A loop glycine, its backbone uncovered by any side chain, is the most distinctive residue of this site on bacterial 6,7-dimethyl-8-ribityllumazine synthase. The starting design is a helical minibinder of 63 residues. None of the binders here has been made or assayed; all structures and outcomes are computed.

Target: MTKVIEGDFSANTAKFTLVVGRFNSAIVDNLCAGAIDTLRRQGVPEANITVVRVPGAYEMPLAAQRVAAKGGTDAIIALGAVIRGGTPHFDFVAGECSSGLARVSLDHDIPIAFGVLTTDTIEQAVERSGTKAGNKGADVAMTALEMVSLLRNIG

Starting binder: SEPERNARIIAKVVLEQLRARGIYDINEILKIIFEIIDRLEDTIEERGLNPEEVEEAAERELQ

The target's Gly130 follows a helix bearing hydrophobic Ile122 and Val126 and acidic Glu123 and Glu127. Ala26, Ile27 and Asn30 lie on another target helix. Each candidate carries swaps in the binder and is compared with the reference, the best design so far.

## Candidate 1

Asparagine in place of Arg8, in the first helix, is predicted to help binding. Arginine packs against the target's Glu123 and Glu127, forming a salt bridge with the latter. Asparagine hydrogen-bonds to Glu127, while binder Lys12 takes up contact with Glu123. A short, neutral donor may suit this spot better than a long, flexible cation. This becomes the reference.

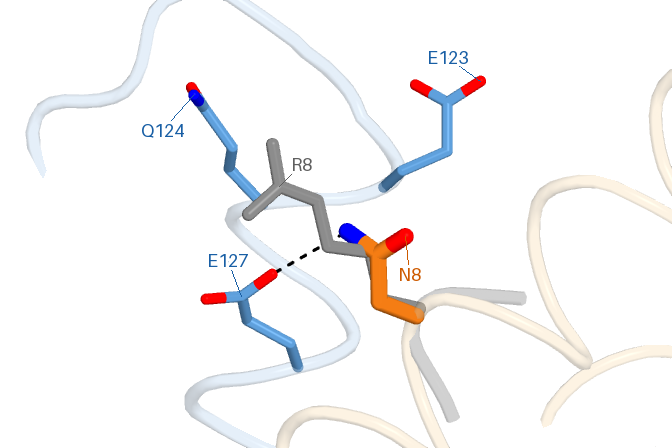
Asparagine (orange) in place of Arg8 (gray), with target Glu123, Gln124 and Glu127 (blue). The close-ups each come from a single predicted structure, whose polar contacts are dashed; only those that persist from model to model count as bonds in the text.

## Candidate 2

With leucine in place of Glu4, glycine in place of Ala11 and lysine in place of Arg19, the binder is expected to bind far worse. No reliable complex emerges. Leucine cannot keep Glu4's salt bridge to target Arg128, and glycine removes the methyl resting on target Glu123 and Val126. Arg19 only grazes target Ile122, but the three effects cannot be separated.

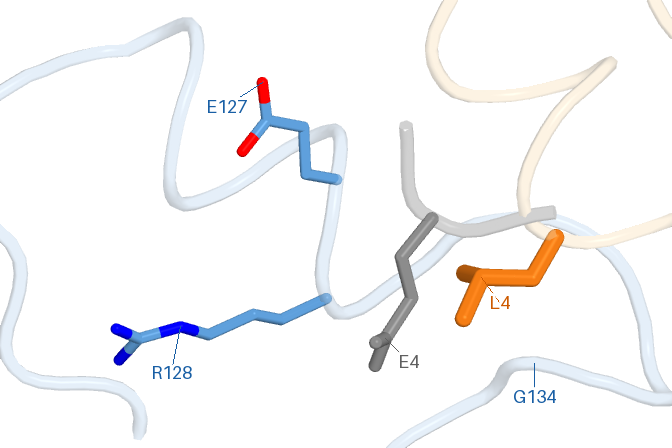
Leucine in place of Glu4, with target Glu127, Arg128 and Gly134.

## Candidate 3

The form with leucine in place of Pro3, glutamine in place of Arg19 and isoleucine in place of Glu41 performs far worse than the reference in the prediction. Its placement is uncertain. Pro3 normally rests on the target loop at Thr131 and Ala133, and Glu41 hydrogen-bonds to that loop's backbone at Lys132. Disturbing both contacts may explain the loss.

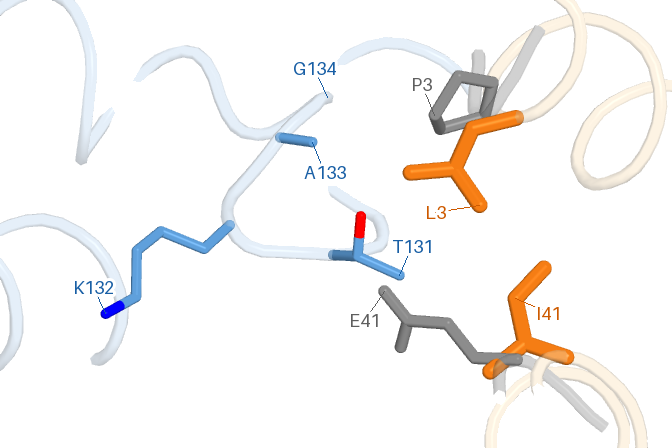
Leucine in place of Pro3 and isoleucine in place of Glu41, with target residues Thr131 to Gly134.

## Candidate 4

Lysine in place of Glu41, in the second helix, is expected to weaken binding greatly. Glutamate lies against target Thr131 and Lys132, whereas lysine finds no lasting partner. Binder Pro3, Asn8 and Ile37 also lose contacts, though Leu15 gains target Ile122. Losing the backbone hydrogen bond is a likely cause, perhaps compounded by a positive charge near Lys132.

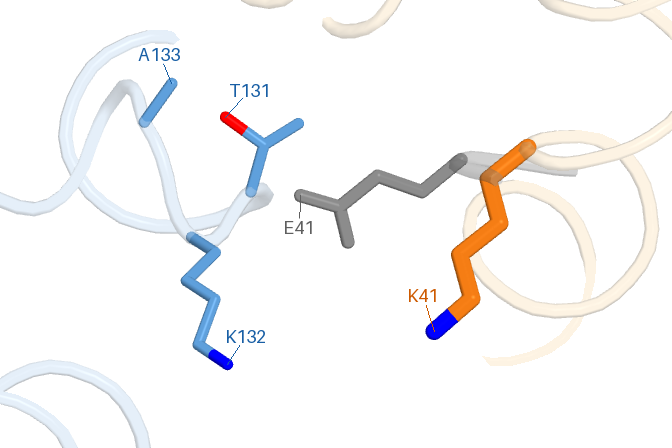
Lysine in place of Glu41, with target Thr131, Lys132 and Ala133.

## Candidate 5

Lysine in place of Glu4, arginine in place of Ala11 and glutamine in place of Phe34 together appear highly unfavorable to modelled binding. No arrangement is convincing. The swaps reverse the charge facing target Arg128, add bulk near Val126, and remove a ring that spans both target helices and Gly130. Any could be responsible.

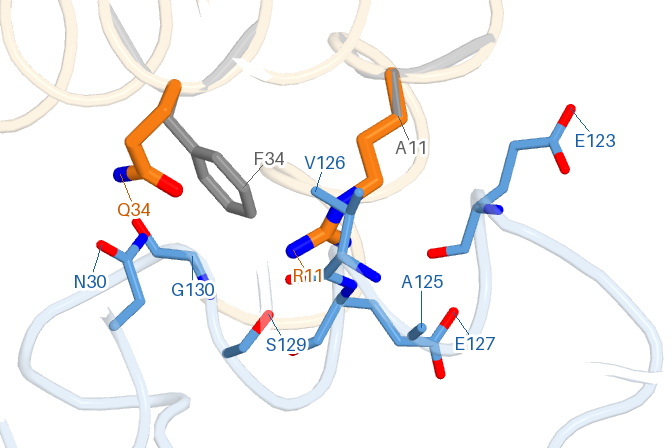
Glutamine in place of Phe34 and arginine in place of Ala11, laid onto the earlier pose, with target Asn30, Glu123, Val126 and Gly130.

## Candidate 6

Glutamine in place of Ile37 seems to hurt predicted binding badly. Isoleucine sits on the target's Gly130, and with glutamine the binder has no dependable position. A branched hydrophobic group probably covers this bare backbone better than a flexible amide.

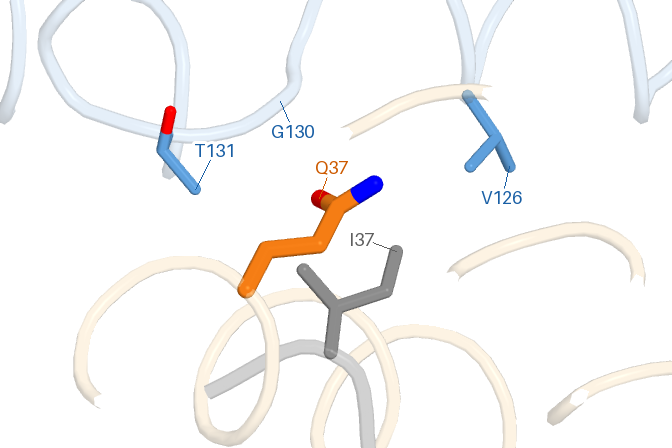
Glutamine in place of Ile37, with target Val126, Gly130 and Thr131.

## Candidate 7

With tyrosine in place of Glu41, the binder is predicted to bind worse. Tyrosine keeps none of glutamate's hold on target Thr131 and Lys132, and binder Ile37 slips from Gly130. Since a neutral replacement also costs something, the carboxylate's backbone hydrogen bond probably matters in itself.

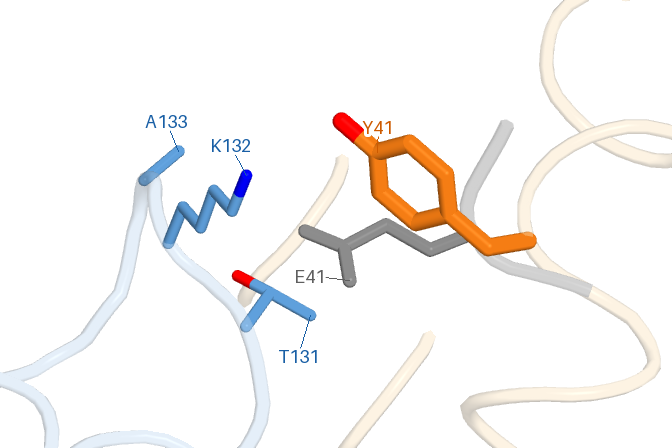
Tyrosine in place of Glu41, with target Thr131, Lys132 and Ala133.

## Candidate 8

The form with histidine in place of Asn8, isoleucine in place of Ala11 and methionine in place of Ile37 performs far worse in the computation. It yields no trustworthy complex. Asn8's hydrogen bond to target Glu127, Ala11's fit against Val126 and Ile37's cover of Gly130 are all at stake, so no single swap can be blamed.

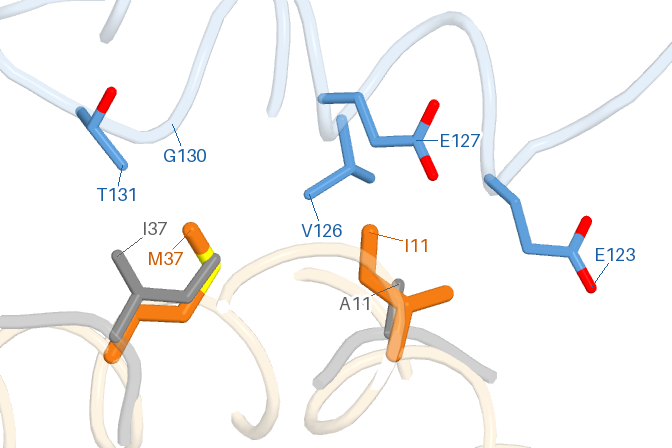
Isoleucine in place of Ala11 and methionine in place of Ile37, with target Glu123, Val126 and Gly130.

## Candidate 9

Glycine in place of Lys12 is expected to leave binding about unchanged. Contact with target Glu123 dwindles and binder Phe34 loses target Asn30, but binder Asn8 now reaches Glu123. The lysine seems dispensable, and the reference stands.

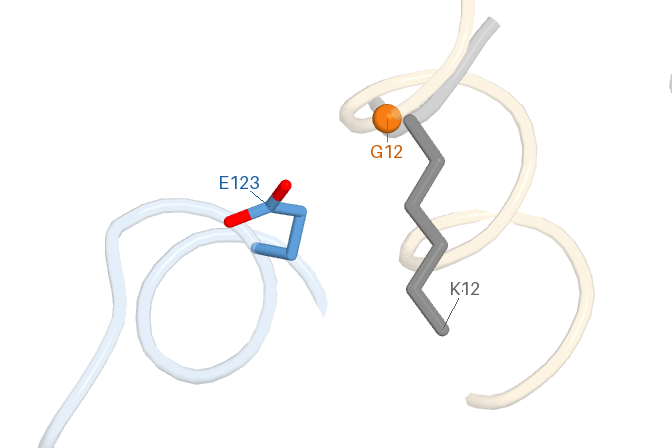
Glycine in place of Lys12, with target Glu123.

## Candidate 10

Asparagine in place of Leu15 appears favorable to predicted binding. In the reference, leucine only brushes the target's Glu123, whereas asparagine hydrogen-bonds to it. As at binder position 8, an amide donor plausibly suits an acidic neighbor. This becomes the reference.

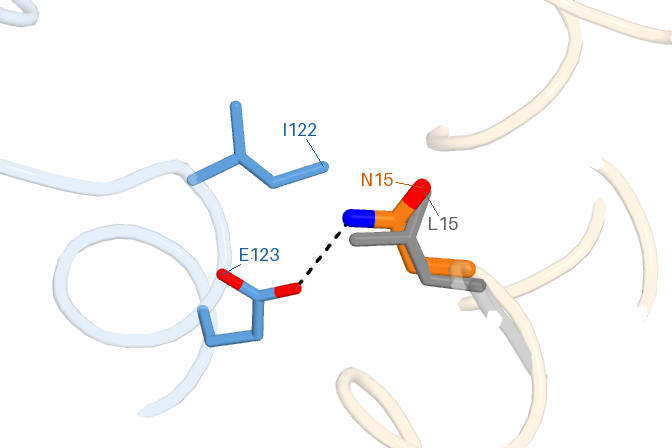
Asparagine in place of Leu15, with target Ile122 and Glu123.

## Candidate 11

Glutamate in place of Phe34 seems to hurt modelled binding severely. The ring touches target Ala26, Ile27, Asn30, Val126 and Gly130, and without it no credible complex forms. A carboxylate is probably costly to bury on this largely nonpolar surface.

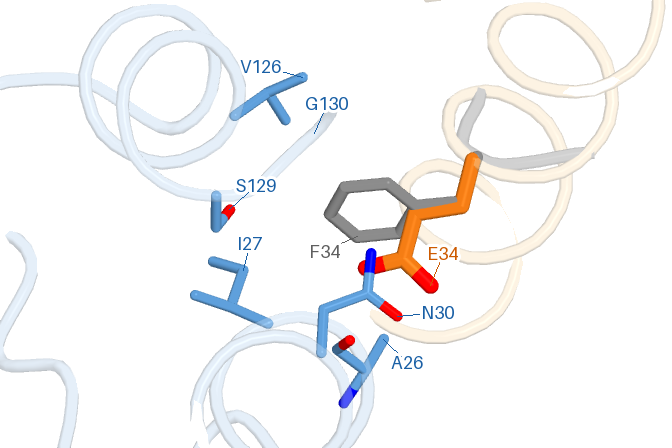
Glutamate in place of Phe34, laid onto the earlier pose, with target Ala26, Ile27, Asn30, Val126 and Gly130.

## Candidate 12

With arginine in place of Ile26, aspartate in place of Asn27 and tyrosine in place of Phe34, the binder is expected to bind better. Arg26 keeps isoleucine's contact with target Ile122, and binder position 27 stays off the interface. Tyr34 gives up target Ala26 but retains the ring's other contacts and hydrogen-bonds to Ser129. Binder Ala7 also gains target Val126. The new hydrogen bond is an appealing explanation, although no candidate isolates it. All three swaps enter the reference.

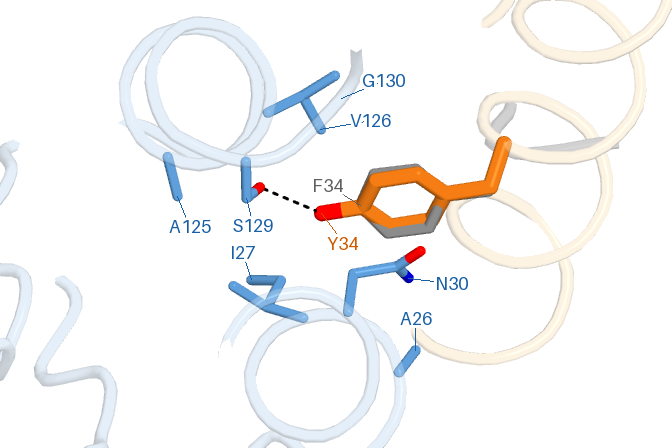
Tyrosine in place of Phe34, with target Ile27, Asn30, Val126, Ser129 and Gly130.

## Candidate 13

The form with tryptophan in place of Tyr34 is predicted to perform far worse than the reference. It has no well-defined position on the target. The indole lacks the hydroxyl that reaches target Ser129, but so does the tolerated phenylalanine, so excess bulk is the likelier cause.

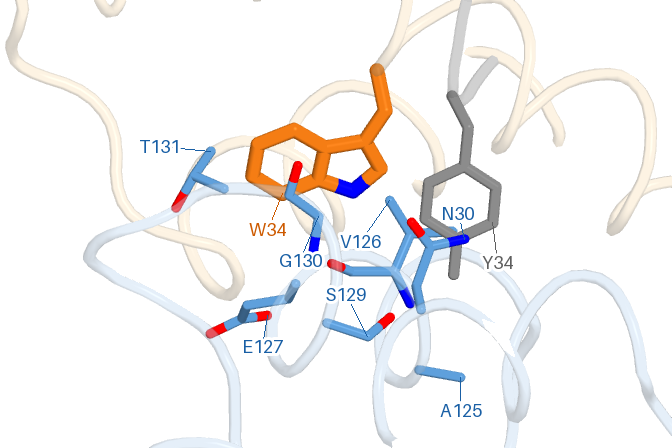
Tryptophan in place of Tyr34, laid onto the earlier pose, with target Asn30, Val126, Ser129 and Gly130.

## Candidate 14

Glutamate in place of Asp38 leaves computed binding much the same. Aspartate only skims target Gly130, and glutamate makes no persistent contact, while binder Glu41 gains packing on target Lys132. The position looks peripheral, and the swap is not kept.

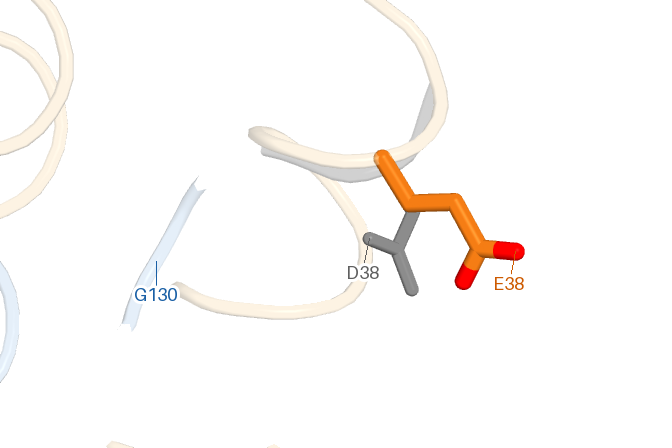
Glutamate in place of Asp38, with target Gly130.

## Candidate 15

Asparagine in place of Ala11, threonine in place of Leu30 and tryptophan in place of Tyr34 together appear strongly unfavorable to predicted binding. No dependable complex results. Threonine may underfill the space leucine occupies against target Ala26, Ile27 and Ile122, and asparagine may crowd Val126. However, tryptophan alone produces such a loss, so the other swaps cannot be judged.

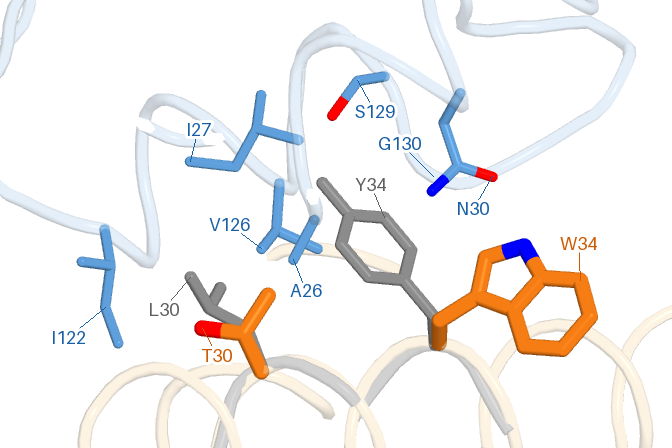
Tryptophan in place of Tyr34 and threonine in place of Leu30, laid onto the earlier pose, with target Ala26, Ile27, Ile122 and Val126.

## Candidate 16

Glutamate in place of Arg5 seems to hurt predicted binding greatly, leaving the binder's placement unresolved. Arg5 has no stable target partner, so the contacts do not explain this result.

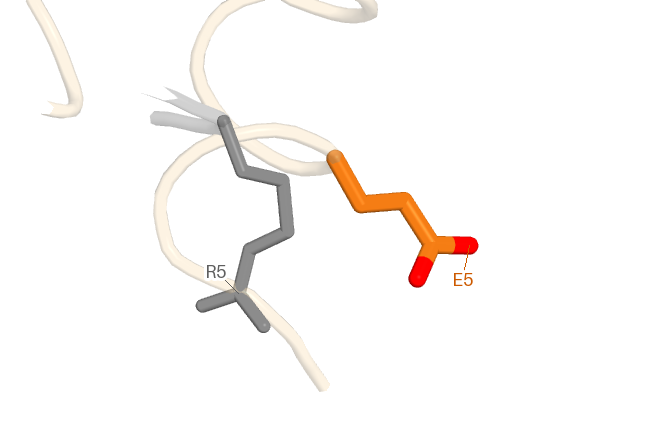
Glutamate in place of Arg5, laid onto the earlier pose, with no target residue close enough to draw.

## Final design and target preferences

Candidate 12 is the best design overall, with a confidently modelled interface and predicted binding far better than the start. It carries Asn8, Asn15, Arg26, Asp27 and Tyr34.

Final binder: SEPERNANIIAKVVNEQLRARGIYDRDEILKIIYEIIDRLEDTIEERGLNPEEVEEAAERELQ

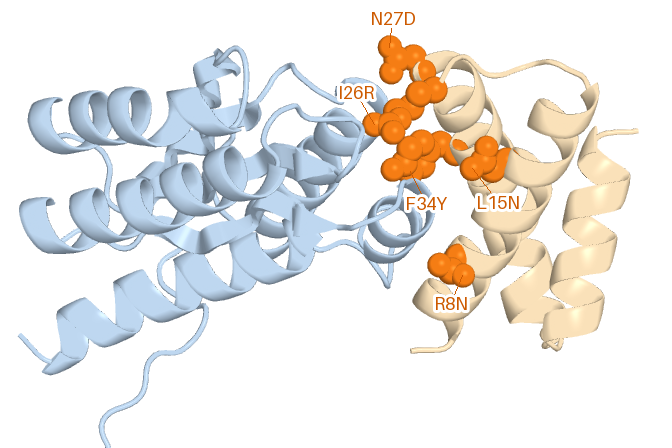
The final complex, with the target pale blue, the binder pale orange and side chains that differ from the start as orange spheres.

On the binder's first helix, the predictions favor short amide donors at positions 8 and 15, facing target Glu127 and Glu123. They also favor keeping Arg5 over glutamate, for unclear reasons. Pro3 on the target loop, Glu4 paired with target Arg128 and a small Ala11 against Val126 are sensible to retain, although none is varied alone.

On the second helix, the predictions favor a single aromatic ring at position 34, with tyrosine able to reach target Ser129. Beside it, Leu30 and Ile33 supply hydrophobic packing, Ile37 covers target Gly130, and Glu41 accepts a hydrogen bond from the backbone of target Lys132. The swaps they most clearly disfavor here are glutamate or tryptophan at 34, glutamine at 37, and lysine or tyrosine at 41.